The target is a bacterial SCP orthologue domain-containing protein from Actinomycetota.

Target sequence, which may be one domain of the protein: MVRTAVRFTLEELAERAPGRSVEIRVPPHGAVQAIEGPRHTRGTPPNVVETDGETWLGLVTGRIAWDEAVADGRVRASGERADLGGHVPFGPRFTG

Starting minibinder, 77 residues: SVREYAESIVSTVLAAVLFAFYLGLLRNPRVARAIERMFDFAESELSKYRDNPRLDRYPRRYRRFKRFFLEILRQLQ

Structure prediction before any mutation:
């Protein structure tokens, strides 16, 4: 169930914010490239967001705030543009 | 406009499915049936746009949402 939900929400992110500037990894369930911007070029650090399935689902539904997840170490954001704060949650923020 | 209407349908279906999933409500047959009725309405409205290149993203997104919903229901049985 978590795998199905993670893959669905990753695909929806890529539809809402199409692009190849950031890779979002949620092992072992899946990964997607999304968000408009310059493509990663050889010789520069890639923009990568890595998290687990429960944290990712919390982010997209609004249970977990992006800034809190990064500060808590539940999300690893690497690279200058690896910031999903404007792209999650998919709907209204579930209050925090 | 037609684009705003199509987006509102897709956004409503997405919100309903995600919140019902998150709150554990998809085991309730009344909730699942209500969402099925939303999908039926969405299919009726969005099928009008499947052959329009400016609007075919909306029936495409709808089909992904329906596939997710049906797979979750299958896993709950």
């Amino acid at each position: 169930m978590v795998r199905t939900a993670v893959r669905f929400t990753l695909e929806e992110l890529a539809e809402r914010a199409p692009g190849r500037s950031v890779e979002i990894r949620v092992p072992p369930h899946g990964a997607v490239q999304a968000i408009e911007g310059p493509r990663h070029t050889r010789g520069t650090p890639p923009n990568v967001v890595e998290t687990d399935g429960e944290t990712w689902l919390g982010l997209v539904t609004g249970r977990i705030a992006w800034d809190e997840a990064v500060a808590d170490g539940r999300v690893r954001a690497s690279g200058e543009r690896a910031d999903l704060g404007g792209h999650v949650p998919f709907g209204p923020r579930f209050t925090g | 406009s037609v684009r705003e209407y199509a987006e509102s349908i897709v956004s409503t279906v997405l919100a309903a499915v995600l919140f019902a999933f998150y709150l554990g409500l998809l085991r309730n047959p009344r909730v699942a049936r209500a969402i099925e009725r939303m999908f039926d309405f969405a299919e009726s409205e969005l099928s009008k746009y499947r052959d329009n290149p400016r609007l075919d993203r909306y029936p495409r997104r709808y089909r992904r949402f329906k596939r997710f919903f049906l797979e979750i229901l299958r896993q709950l049985q």

All structures here are generated by a model, and the effects on binding are predicted from them rather than measured.

## Variant 1: L14I

The verdict on L14I is greatly reduced predicted binding. In the starting design, L14 sits on binder helix 1 and rests against target F8, E12 and F90. With isoleucine there, the model cannot place the binder reliably. The two side chains are the same size, but isoleucine branches closer to the backbone, so the difficulty is probably one of shape in these surroundings. The starting design remains the current lead.

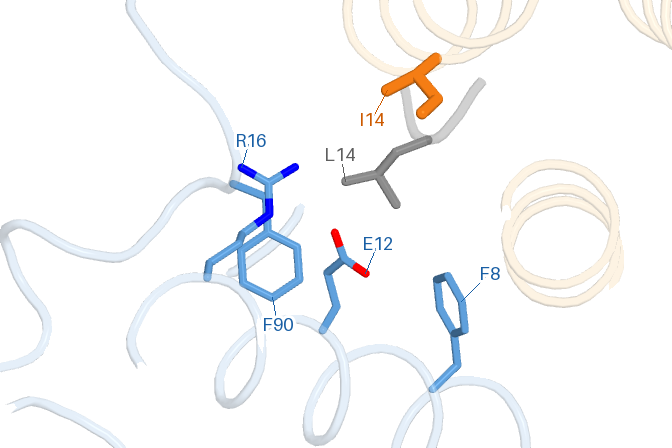
L14I beside target F8, E12, R16 and F90, with the old side chain in gray, the new one in orange and target residues in blue. Each close-up shows one of several predicted models, with close polar atoms joined by dashes; the description keeps to bonds found in a majority of the models.

## Variant 2: L18Y

For binding to the target, L18Y is predicted to be very harmful. Binder L18 lies one turn further along helix 1, against target F8 and T9, and the tyrosine variant has no dependable bound structure. A rigid ring tipped with a hydroxyl may be too bulky or too polar for a spot that accommodates leucine, which is retained.

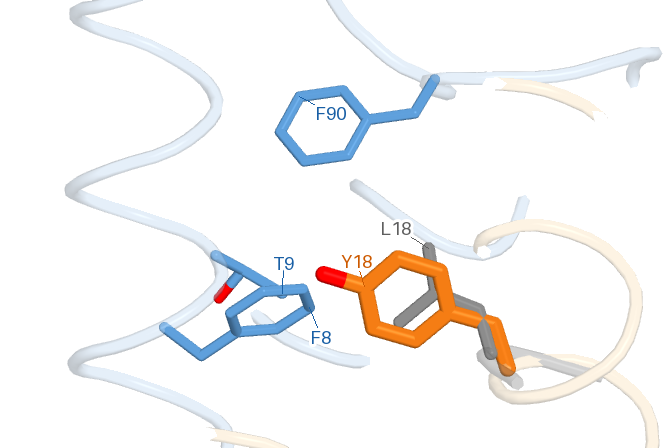
L18Y laid onto the earlier design's pose, with target F8, T9 and F90.

## Variant 3: F21L

The short version for F21L: binding is expected to be far worse. Binder F21, also on helix 1, covers target M1 and A5, and with leucine no convincing complex emerges. Leucine is still hydrophobic but lacks the reach and flat face of the ring, which may be needed to meet a side chain as small as that of target A5. F21 stays.

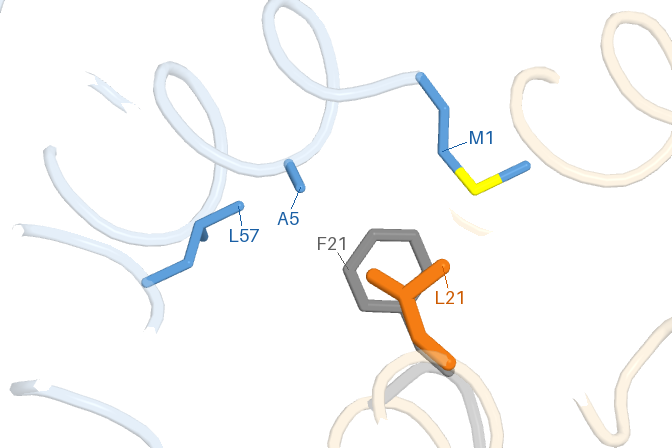
F21L with target M1, A5 and L57.

## Variant 4: F21M

With F21M, this binder is predicted to hold the target much more loosely. Methionine is long and flexible, and in principle could mould itself to target M1 and A5, yet the binder's placement again becomes uncertain. Taken with F21L, this suggests that hydrophobicity alone cannot replace the ring. The mutation is dropped.

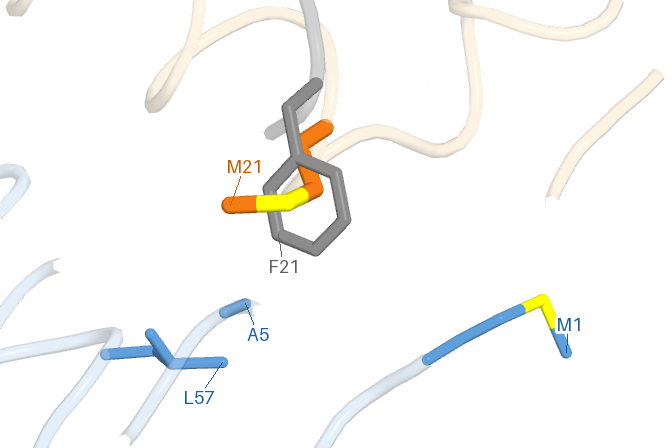
F21M with target M1, A5 and L57.

## Variant 5: R57V

The model suggests that R57V leaves affinity for the target far higher than before. Position 57, on binder helix 3, only grazes target E15, whether it holds arginine or valine. Elsewhere, binder R64 actually loses its packing and salt bridge with target E11, so the contacts do not explain the gain. One possibility is that removing a positive charge eases repulsion from binder R60 and R61. R57V is carried forward as the current lead.

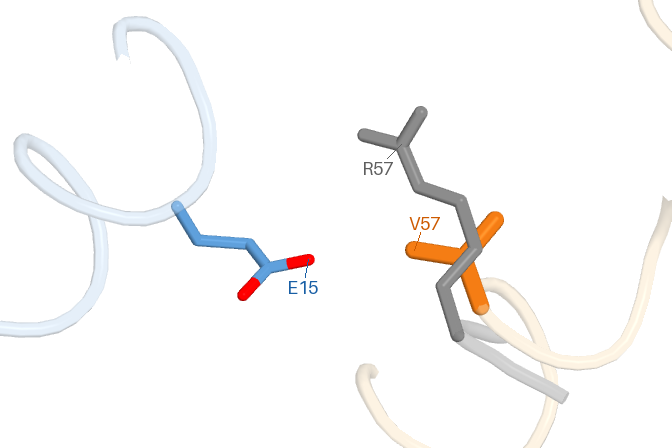
R57V with target E15.

## Variant 6: Q75L

The computed verdict on Q75L is sharply reduced binding. Near the end of helix 3, binder Q75 lies against target M1 and forms hydrogen bonds to that residue's backbone and to target T4. Leucine's side chain cannot make such bonds, and the variant yields no trustworthy complex. The glutamine amide probably helps to fix this end of the helix on the target, and it is kept.

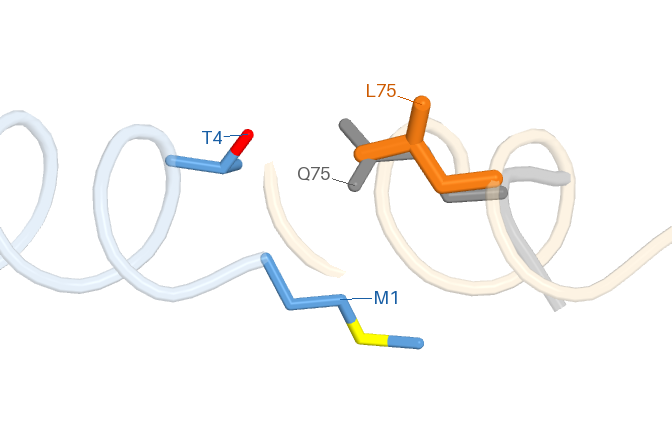
Q75L with target M1 and T4.

## Variant 7: R60D

For target binding, R60D is modelled as highly damaging. Binder R60, on helix 3, forms a salt bridge with target E15. Aspartate is much shorter and has the same charge as that glutamate, so it plausibly trades attraction for repulsion. The model finds no reliable way to seat this variant, and the current lead is unchanged.

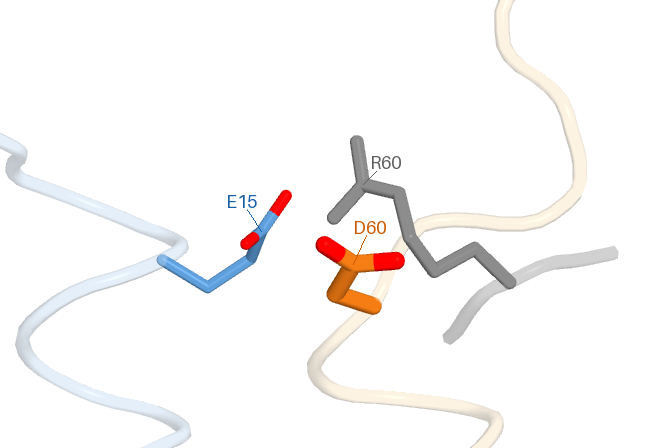
R60D laid onto the earlier design's pose, with target E15.

## Variant 8: L14I with R57V in place

In short, L14I on the current lead gives far worse predicted binding. As in variant 1, replacing the leucine that meets target F8, E12 and F90 leaves the bound arrangement unresolved. Whatever R57V contributes, it does not appear to accommodate isoleucine here, and the variant is set aside.

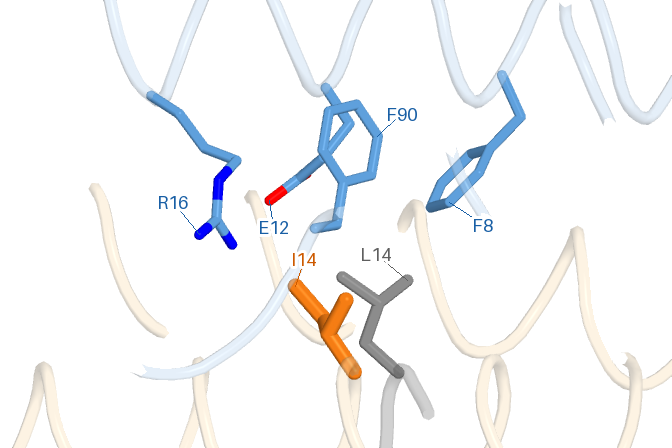
L14I with target F8, E12, R16 and F90.

## Variant 9: F65A

As for F65A, the binder is predicted to grip the target more tightly. F65, on binder helix 3, touches target F8 and E12, while alanine keeps only the contact with F8. New contacts appear elsewhere: binder E7 forms a salt bridge with target R16, binder F19 meets target T61, and binder R64 again leans on target E11.

A reasonable inference is that the large ring crowds the interface, and that trimming it lets the helices settle differently. A residue can touch the target and still be larger than is useful. F65A joins R57V in the current lead.

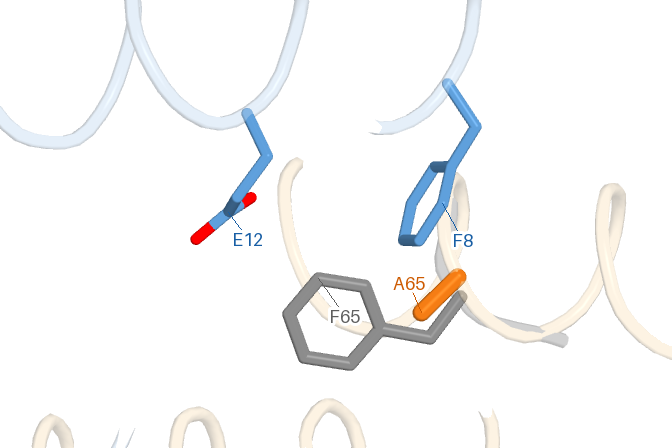
F65A with target F8 and E12.

## Variant 10: F21I

According to the model, F21I leaves affinity far lower than before. Isoleucine only brushes target M1 and no longer reaches A5. The losses spread along helix 1, as binder L18 parts from target F8 and binder Y22 from target T61. The phenylalanine ring therefore seems to help seat its neighbours as well as making its own contacts. The current lead keeps F21.

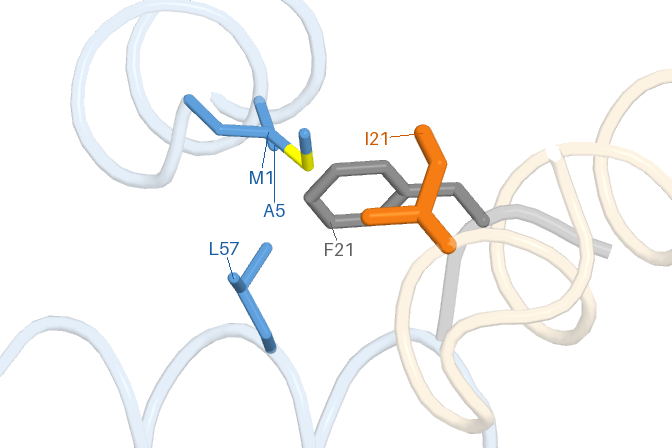
F21I with target M1, A5 and L57.

## Variant 11: L14I with R57V and F65A in place

The verdict on L14I this time is improved predicted binding. Binder I14 still lies against target F8 and E12 but gives up F90, and binder R64 loses its salt bridge with target E12. These losses do not account for an improvement.

The useful comparison is with variant 8, which differs from this one only by F65A. Binder positions 14 and 65 both contact target F8 from different helices, so removing the ring at 65 may make room for isoleucine's branch. A mutation's effect can reverse when its surroundings change. The current lead now carries R57V, F65A and L14I.

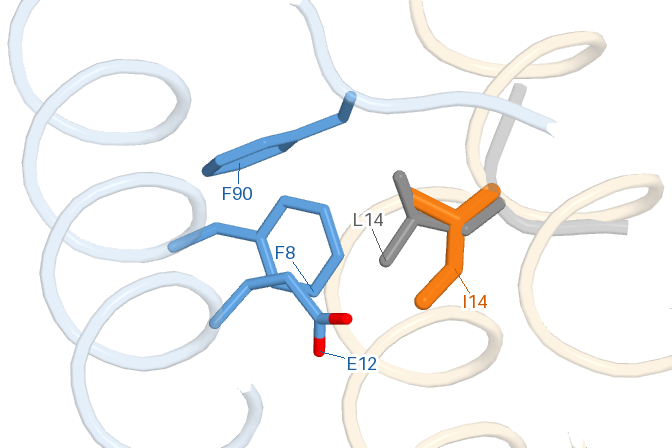
L14I with target F8, E12 and F90.

## Variant 12: F21L on the current lead

For binding to the target, F21L is again predicted to be harmful, though less severely than in the starting design. Leucine keeps contact with target M1 but misses A5. Binder L18 also comes away from target F8, and binder Y22 from target G58. Leucine, methionine and isoleucine all fall short here, consistent with a need for a broad aromatic side chain. F21 is retained.

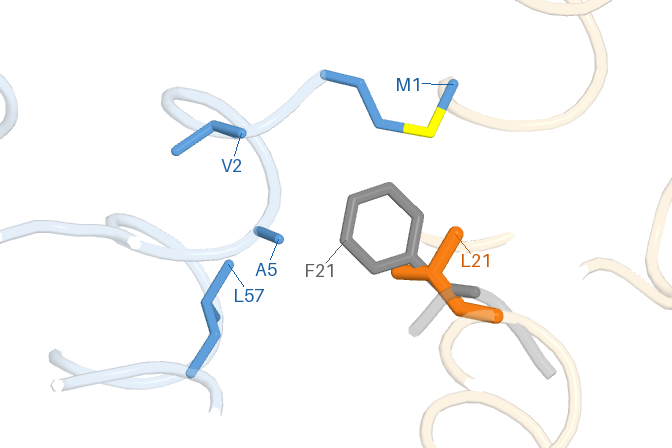
F21L with target M1, V2, A5 and L57.

## Variant 13: R3E

The short version for R3E: likely no change in predicted binding. Position 3, at the start of binder helix 1, makes no lasting contact with the target as either arginine or glutamate. A hydrogen bond from binder S11 to target R16 disappears at no evident cost. Compare R60D, where the reversed charge belongs to a salt bridge with the target; here it has no such partner. The current lead keeps R3.

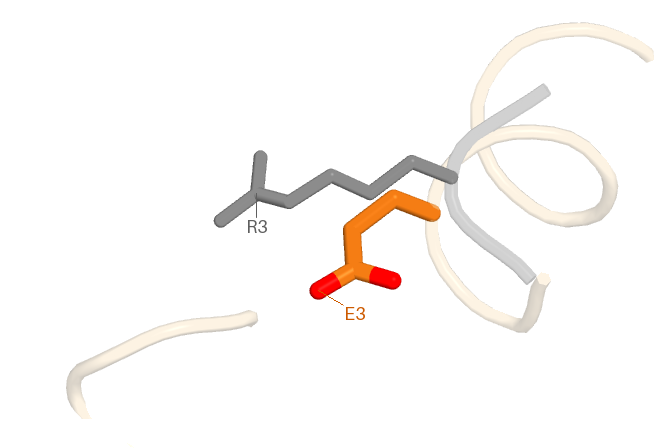
R3E, with no target residue near enough to be drawn.

## Variant 14: Y22I

With Y22I, this binder is expected to hold the target about as well as the current lead does. Y22, on binder helix 1, spreads across target L57, G58, T61 and R63, and isoleucine preserves all of these contacts except G58. The hydrogen bond between binder S11 and target R16 is lost again. Unlike its neighbour at 21, position 22 seems to manage with a hydrophobic side chain that has no ring. With no clear gain, Y22 stays.

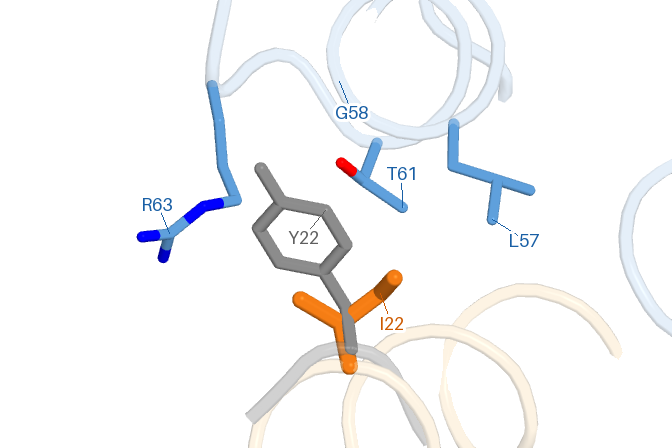
Y22I with target L57, G58, T61 and R63.

## Variant 15: F68E

The model suggests that F68E leaves affinity much lower than before. Binder F68, on helix 3, covers a largely nonpolar patch formed by target T4, A5 and F8, and the glutamate variant cannot be placed with confidence. The mutation removes the ring and probably forces a charge to shed water with no positive partner to compensate. It is not kept.

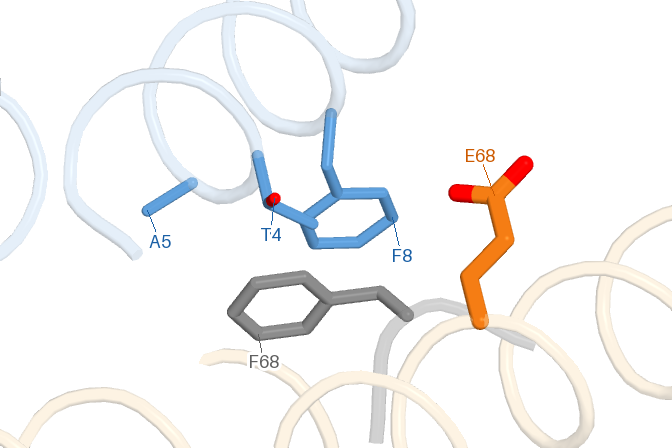
F68E laid onto the earlier design's pose, with target T4, A5 and F8.

## Variant 16: I14K

The verdict on I14K is a large fall in predicted binding. Where isoleucine rests on target F8 and E12, lysine touches F8 and F94, forms salt bridges with E12 and E15, and hydrogen-bonds to T95, including its backbone. Binder E7 and V10 also reach target G96, and binder S11 exchanges its hydrogen bond to target R16 for one to the backbone of target F94.

Meanwhile, binder L18 loses target F8 and binder Y22 loses target G58. A charge beside target F8 may disturb the hydrophobic packing, and contacts with the target's possibly mobile tail may repay little. A longer list of contacts need not mean a better design. I14 stays.

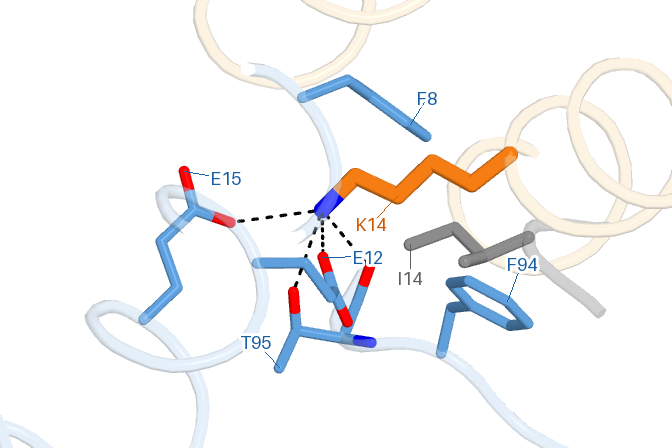
I14K with target F8, E12, E15, F94 and T95.

## Variant 17: F19S

For binding to the target, F19S is predicted to be inconsequential. Binder F19, on helix 1, leans on target T61, whereas serine makes no consistent contact. The ring appears dispensable, perhaps because binder Y22 also covers that threonine. The current lead is unchanged.

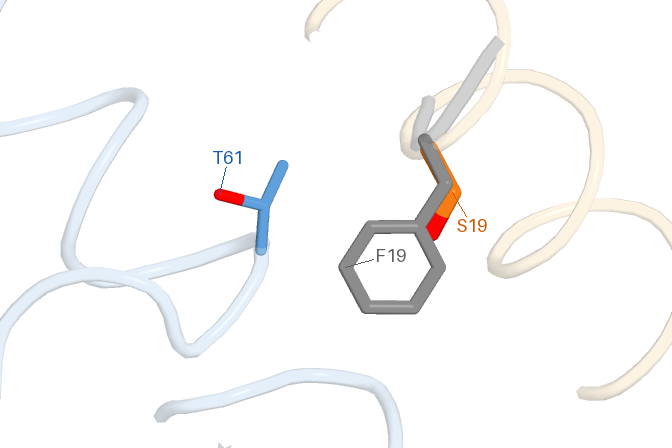
F19S with target T61.

## The resulting design

The best design carries L14I, R57V and F65A. It is predicted to bind far better than the starting design, and its interface is modelled with confidence.

Final sequence: SVREYAESIVSTVIAAVLFAFYLGLLRNPRVARAIERMFDFAESELSKYRDNPRLDVYPRRYRRAKRFFLEILRQLQ

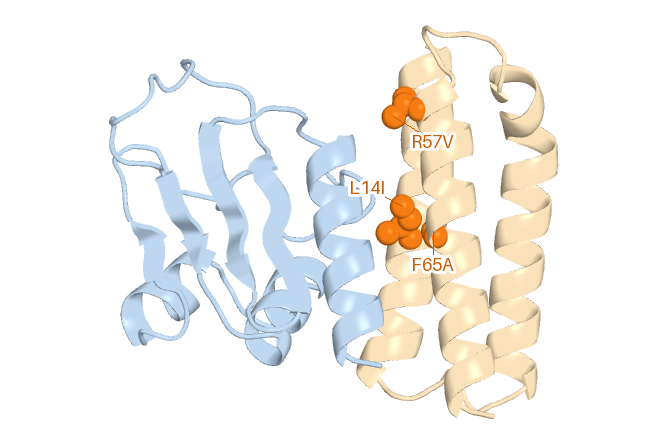
The whole final complex, with the target in pale blue, the binder in pale orange and the side chains that differ from the start as orange spheres.

## What this target wants from a binder

The predictions favor a hydrophobic face, built from binder helices 1 and 3, over target M1, T4, A5 and F8. On the binder, they favor phenylalanine at 21 and 68, leucine over tyrosine at 18, and a small alanine at 65. Position 14 suits a branched hydrophobic side chain, with isoleucine preferred only once A65 is present.

Around that face, they favor binder Q75 for hydrogen bonds to target M1 and T4, and binder R60 opposite target E15. Binder R61 and R64 also pair with the target's acidic E11, E12 and E15, though neither arginine is tested by mutation. Valine is strongly preferred to arginine at binder position 57, for reasons the contacts leave open. Binder positions 3, 19 and 22 each tolerate the one replacement tried.

The changes the predictions warn against in the binder are a charge at 14 or 68, an acid at 60, loss of the amide at 75, and a nonaromatic substitute for F21.